# Replacing residues in a nanobody against a CheW-like protein

The target is a CheW-like protein from Leptospira.

Target sequence: MKEGGSIKQLLSFTLAGELYGIALEGCKEVDHNKTILKVPHSPEHVLGIVNLRGDVVTILNLMALFGRDWKFSENKSSLIRLKGKKESFAILADSISDIVEIPEENLEPCPSHLNEKESKFIDHISIIKNETIIIVNQQELLRIADE

Starting nanobody, numbered sequentially along the chain: EVQLVESGGGVVQPGGSLRLSCAASGFTFRLYRMYWYRQAAGIERELIASISTNSSPDYVKSVKGRFTISRDNSENTMYLQMNSLRAEDTGLYYCAKLRYIIFDSPAVPAEEIDYWGQGTLVTVSS

Here is the predicted structure of the unmutated complex.
Amino acid sequence: MKEGGSIKQLLSFTLAGELYGIALEGCKEVDHNKTILKVPHSPEHVLGIVNLRGDVVTILNLMALFGRDWKFSENKSSLIRLKGKKESFAILADSISDIVEIPEENLEPCPSHLNEKESKFIDHISIIKNETIIIVNQQELLRIADE
Amino acid sequence: EVQLVESGGGVVQPGGSLRLSCAASGFTFRLYRMYWYRQAAGIERELIASISTNSSPDYVKSVKGRFTISRDNSENTMYLQMNSLRAEDTGLYYCAKLRYIIFDSPAVPAEEIDYWGQGTLVTVSS
Repeated sequence: MKEGGSIKQLLSFTLAGELYGIALEGCKEVDHNKTILKVPHSPEHVLGIVNLRGDVVTILNLMALFGRDWKFSENKSSLIRLKGKKESFAILADSISDIVEIPEENLEPCPSHLNEKESKFIDHISIIKNETIIIVNQQELLRIADE
Repeated sequence: EVQLVESGGGVVQPGGSLRLSCAASGFTFRLYRMYWYRQAAGIERELIASISTNSSPDYVKSVKGRFTISRDNSENTMYLQMNSLRAEDTGLYYCAKLRYIIFDSPAVPAEEIDYWGQGTLVTVSS
């Protein structure tokens, strides 16, 4: 097929009991079990900072951005470092799941039941092997990280 | 426990070919970039090729066009097809990985590698 569905490659991860995906092309690295250093007086959506291979990287709290009340377990977690415009930043995940490929025709619009805060950060959803994957709007994450 | 086991080394004449394999276990192989290094006598280990999670290869100049790196994620195995072998290709060939997942950095100094195989010897001589 010369013109058809392009394939979206995602890094999938679990967070707060749900499966999320983020564009693979926007990911730099994943590291595990790093101690996050708290930054006094930081916004709620900033969990802190971490040193990743000599770089100081800001860690964003995706649940706070969603406007959801959630408590993280910092003992076992994964940091997904993303490409930023000036500096990279990271999001915290409960665990890394897989690299998945989703044809564009399998993308569905963001569900109508999400609150307005959360829907800003959700690009699409899809169903893969009977699981719903929530695809993060990485451009909105980049906008927040640059502020 | 992470294990990397190389095989396929041997003695070959210049211009010949060999195919190396790296059998991996103890981790989710498909998530990791994998590396081939080699070490000639009296020289530090040098990166020769790497392959991303989506099978995108990268090569150093001295092997580009002669070597082909590949992976089979269903078999947890990486390969190195070596063609047009030269005497300077003689050495111990290592499969390697980092403890973390890296997507956009195909080159890594040997001192940053966390896991090594035992190596497989390639000898190119007439």

All structures and binding effects here are computed predictions, not measurements.

## Candidate 1

Problem: Is F103→L predicted to improve on the reference, the best design so far (initially the starting nanobody)?

Solution: No, it is a step backward. In the binder's CDR3 loop, F103 rests against target L11, L24 and C27 through V30. Leucine keeps the backbone hydrogen bond with target K28 but packs against only L24 and C27, so it probably fills this patch less completely. F103 stays.

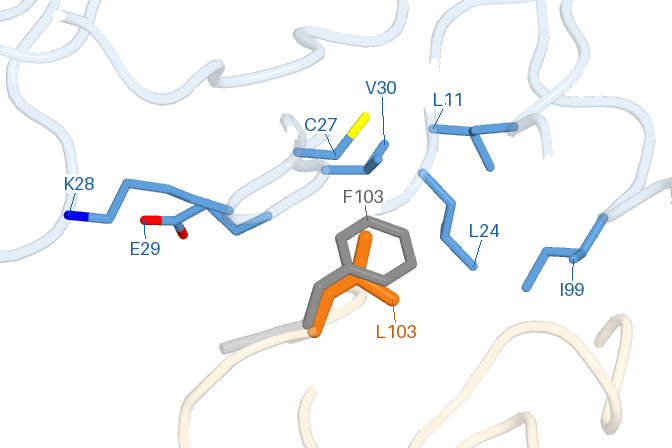
F103→L beside target L11, L24 and C27, with the old side chain gray, the new one orange and target residues blue. In every panel, a dashed line is a polar contact in that particular model; the description keeps to bonds found in a majority of the models.

## Candidate 2

Problem: How does I101→V compare with the reference?

Solution: It probably underperforms. Both CDR3 residues lie against target V30 and share a backbone hydrogen bond with it, so the contacts do not explain the decline. Valine, one carbon smaller, may fit less snugly. I101 stays.

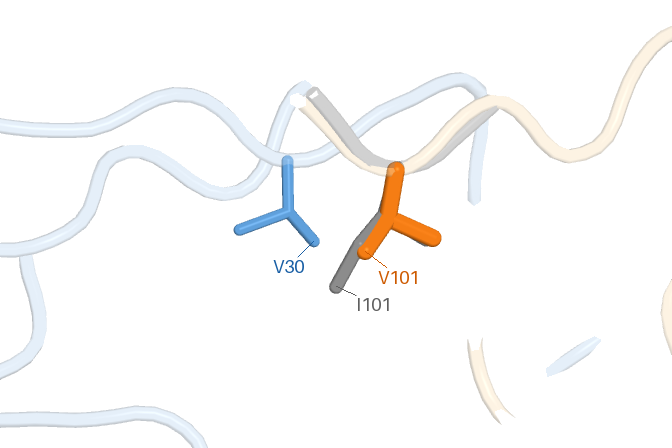
I101→V beside target V30.

## Candidate 3

Problem: If we introduce Y32→S, T53→L, D104→Q and S105→T, should we expect improvement?

Solution: No, expect a steep decline. In the reference, binder T53 in CDR2 meets target I99, and D104 in CDR3 meets target K28 and K83, while binder Y32 and S105 make only glancing contact. The candidate cannot be placed reliably on the target, and no single replacement can be blamed. All are dropped.

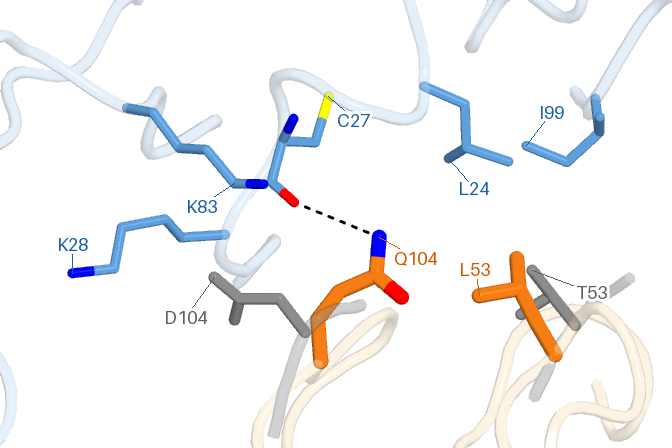
D104→Q and T53→L with target K28, K83 and I99.

## Candidate 4

Problem: Is R30→G with I101→F beneficial, detrimental or neutral?

Solution: Strongly detrimental, by prediction, with no dependable bound structure. Glycine in CDR1 cannot make R30's salt bridge to target D98, and phenylalanine may crowd the backbone pairing at target V30. Either could contribute, and neither is kept.

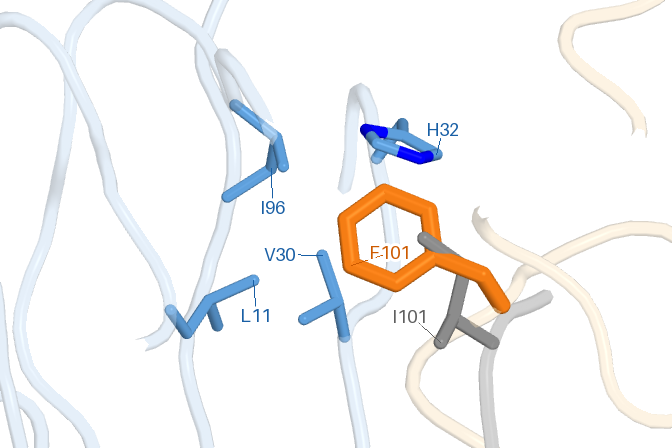
I101→F laid onto the earlier design's pose, near target L11, V30, H32 and I96.

## Candidate 5

Problem: Is predicted binding preserved with I102→L and S105→R?

Solution: Yes, it is essentially unchanged. In CDR3, I102 only brushes target K28, E29 and R53, and leucine still brushes the first two. Binder S105 grazes target R53, whereas arginine finds no lasting partner. These peripheral side chains appear to contribute little, and the reference stands.

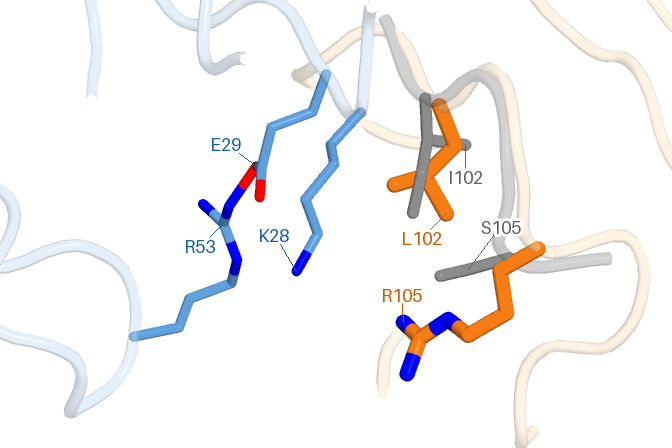
I102→L and S105→R with target K28, E29 and R53.

## Candidate 6

Problem: Is L31→R predicted to be an improvement?

Solution: No, it is a setback. In CDR1, L31 nestles against target D98 and I99. Arginine trades that packing for a hydrogen bond to the backbone of target I96. Nonpolar contact seems more useful here than positive charge, despite the nearby aspartate. L31 stays.

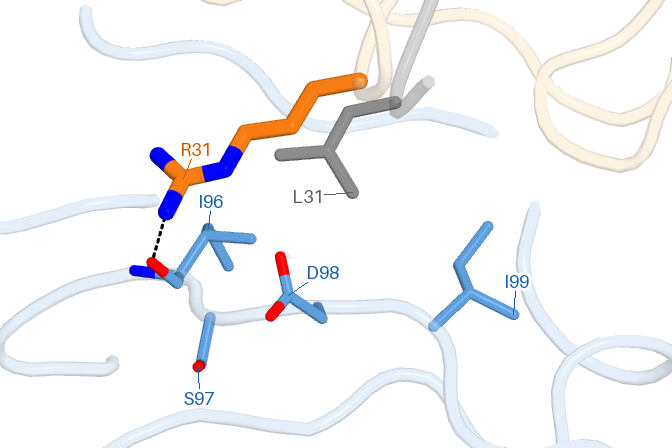
L31→R beside target I96 through I99.

## Candidate 7

Problem: How do L31→N and F103→Y together affect the binder?

Solution: The candidate probably falls far below the reference, and its position on the target is uncertain. Asparagine puts a polar group where leucine meets target D98 and I99, and tyrosine adds a hydroxyl to the ring facing target L11 and L24. Burying polar groups may be costly, though the two effects cannot be separated. Neither is kept.

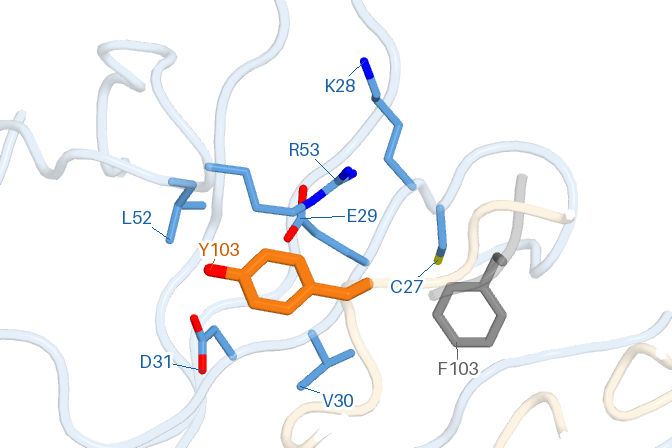
F103→Y laid onto the earlier design's pose, near target C27 through D31.

## Candidate 8

Problem: Should we expect Y100→Q with F103→H to improve the binder?

Solution: No, expect a large decline. In CDR3, Y100 lies against target D31 and R53, while F103 covers the patch around target L24. Smaller, more polar side chains plausibly weaken both contacts, but no trustworthy complex emerges to show how. The reference stands.

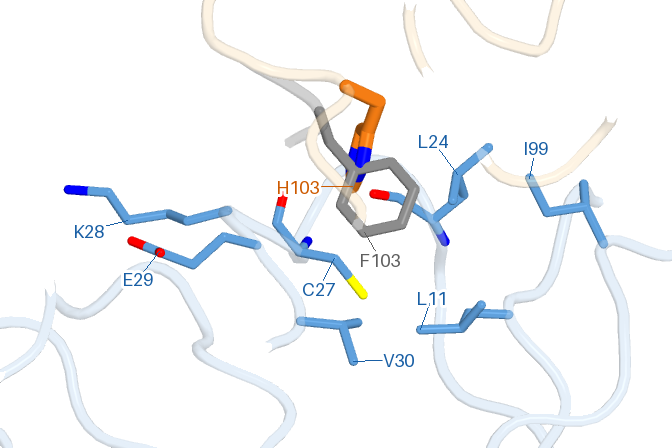
F103→H laid onto the earlier design's pose, near target L11, L24 and C27.

## Candidate 9

Problem: Which label fits D58→N with Y100→I: beneficial, detrimental or neutral?

Solution: Beneficial, as modelled. Binder position 58 in CDR2 has no persistent target contact before or after. Isoleucine retains tyrosine's packing against target D31 and R53, so a ring appears unnecessary there. Elsewhere, binder D104 gains a salt bridge to target K28, which may explain the gain, although neither replacement is tested alone. This becomes the reference.

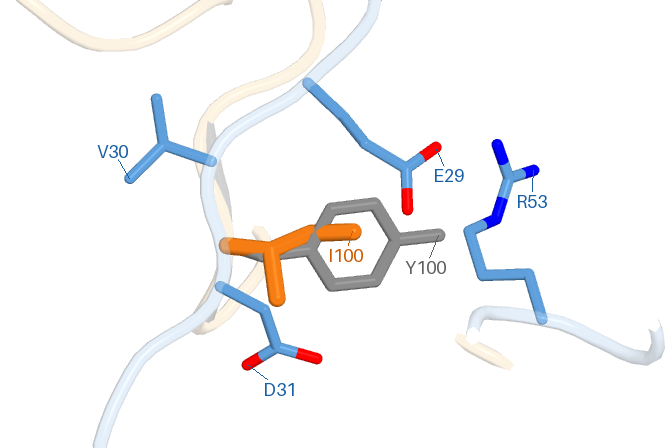
Y100→I beside target E29, D31 and R53.

## Candidate 10

Problem: Does R99→L preserve predicted binding?

Solution: No, it is reduced. In CDR3, R99 forms a salt bridge with target D31, while also sitting near the positive target K34. Leucine merely grazes target H32. The lost attraction apparently outweighs any relief from repulsion, so R99 stays.

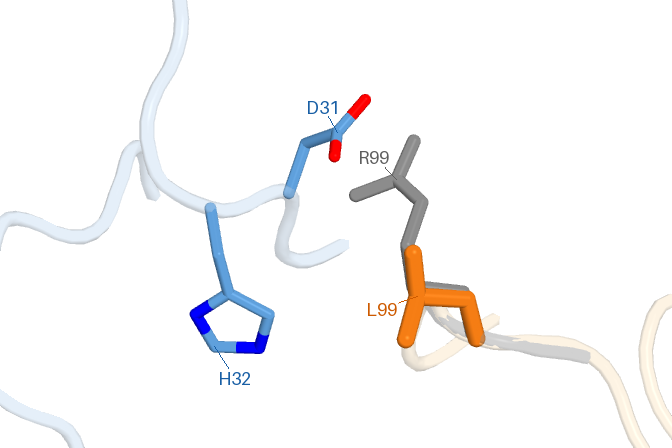
R99→L beside target D31 and H32.

## Candidate 11

Problem: Is N54→L predicted to improve on the reference?

Solution: Yes, it is an improvement. In CDR2, N54 hardly reaches target Q9, whereas leucine settles against both Q9 and L24. The gain probably comes from extending nonpolar contact to target L24, which binder F103 also touches. L54 joins the reference.

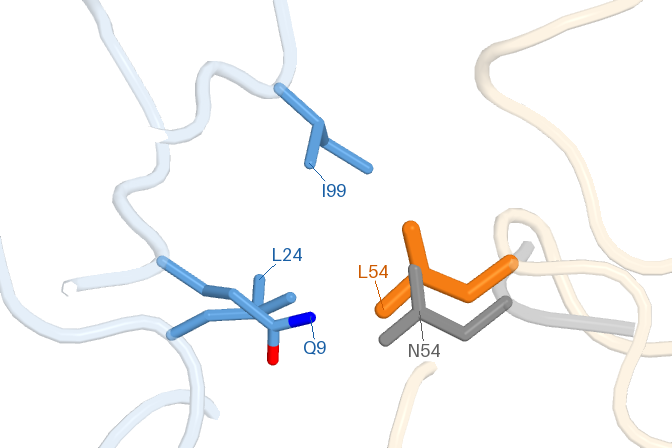
N54→L beside target Q9, L24 and I99.

## Candidate 12

Problem: How does the combination R30→H, L31→H, R99→H and F103→H compare with the reference?

Solution: It probably underperforms by a wide margin, and yields no reliable binding arrangement. Histidine is shorter than arginine and mostly uncharged at neutral pH, so it is unlikely to sustain the salt bridges to target D98 and D31. It also brings polarity to the packing at binder positions 31 and 103. The individual costs are unknown, and all four are dropped.

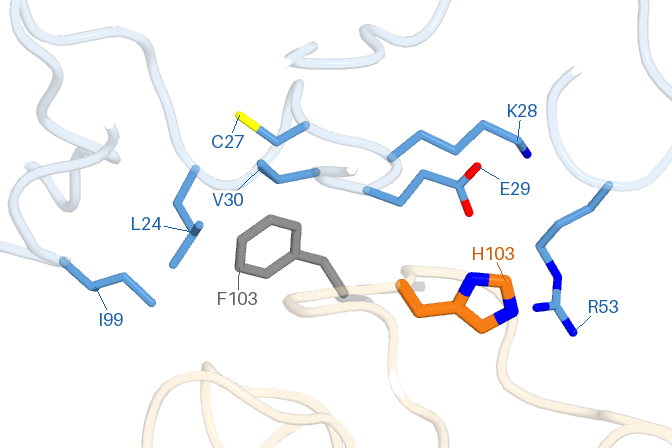
F103→H with target L24 and C27 through V30.

## Candidate 13

Problem: With R99→T, I101→V, D104→Y and E112→Y, should we expect improvement?

Solution: No, expect a sharp decline. Binder R99, D104 and E112 form salt bridges with target D31, K28 and R53, respectively, and all three binder charges disappear. I101→V is already unfavorable alone in candidate 2. The losses may add up, but the modelled complex is too uncertain to confirm this. The reference stands.

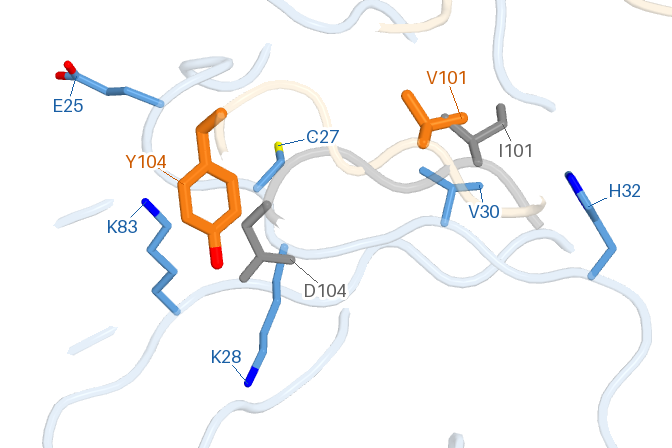
I101→V and D104→Y with target K28, V30 and K83.

## Candidate 14

Problem: Are T53→V, I100→Y, I102→N and F103→L together beneficial, detrimental or neutral?

Solution: They are predicted to be beneficial, and all four enter the reference. Valine keeps threonine's contact with target I99 and may suit that nonpolar partner better. The restored tyrosine meets target E29, D31 and R53, as isoleucine does in the preceding reference, and binder N102 only skims target K28. Binder L103 again narrows its packing to target L24 and C27.

Meanwhile, binder D104 gains a backbone hydrogen bond with target K28, plus packing and a salt bridge with target K83, while binder E112 loses its bridge to target R53. Since F103→L is unfavorable alone in candidate 1, the altered surroundings may compensate for it. No single replacement can take the credit.

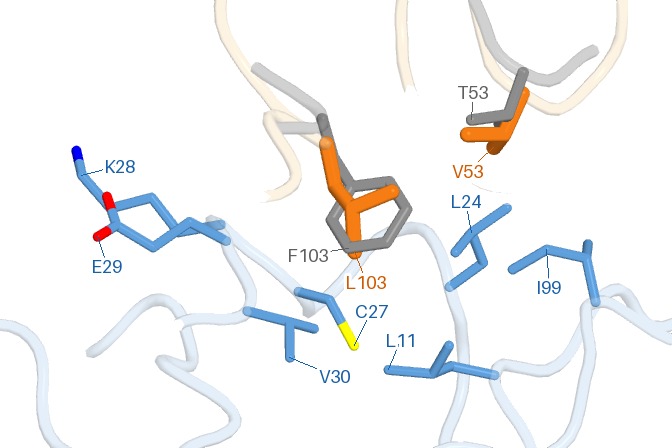
F103→L and T53→V with target L24, C27 and I99.

## Candidate 15

Problem: Is predicted binding preserved with V53→S and L54→N?

Solution: No, it weakens. Serine barely reaches target I99, against which valine packs. Asparagine makes a hydrogen bond to target Q9 but gives up leucine's packing against Q9 and L24. Together with candidate 11, this suggests that nonpolar contact serves this part of CDR2 better. Neither replacement is kept.

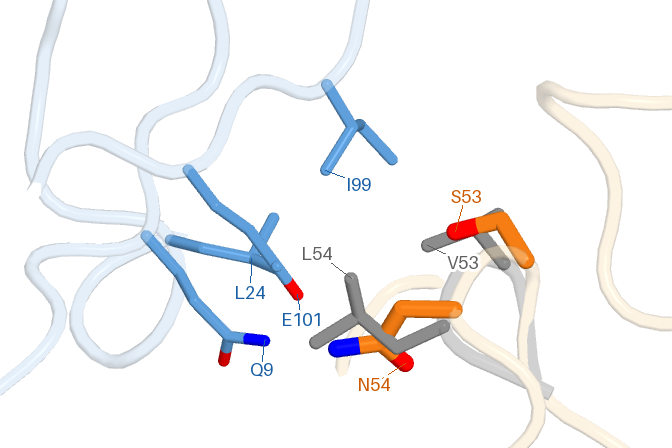
L54→N and V53→S with target Q9, L24 and I99.

## The resulting design

Candidate 14 is the overall best. It carries T53→V, N54→L, D58→N, I102→N and F103→L, with position 100 back at tyrosine. It is predicted to be far better than the starting nanobody, and its interface is modelled with confidence.

Final sequence: EVQLVESGGGVVQPGGSLRLSCAASGFTFRLYRMYWYRQAAGIERELIASISVLSSPNYVKSVKGRFTISRDNSENTMYLQMNSLRAEDTGLYYCAKLRYINLDSPAVPAEEIDYWGQGTLVTVSS

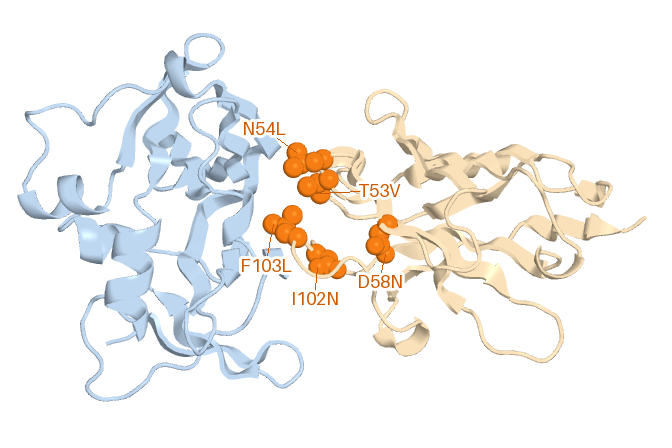
The final complex, with the target pale blue, the binder pale orange and side chains that differ from the start as orange spheres.

## What this target wants from a binder

The predictions favor a CDR3 that pairs its backbone with a target strand: binder I101 with target V30, and binder L103 and D104 with target K28. Isoleucine is preferred to valine at 101. Position 100 accepts tyrosine or isoleucine, and 103 suits a hydrophobic residue, with leucine succeeding only alongside other replacements.

They also favor nonpolar side chains at binder positions 31 and 54, and possibly 53, covering target I99, Q9 and L24. Complementary charges complete the interface, with binder R30 facing target D98 and binder D104 facing target K28 and K83. Binder R99 is preferred to leucine, although its bridge to target D31 is not among the final design's main contacts.

The predictions argue against trading nonpolar packing for a lone hydrogen bond or stripping out charged partners. Every candidate with tyrosine or histidine at binder position 103 also fares much worse, though always in combination with other replacements.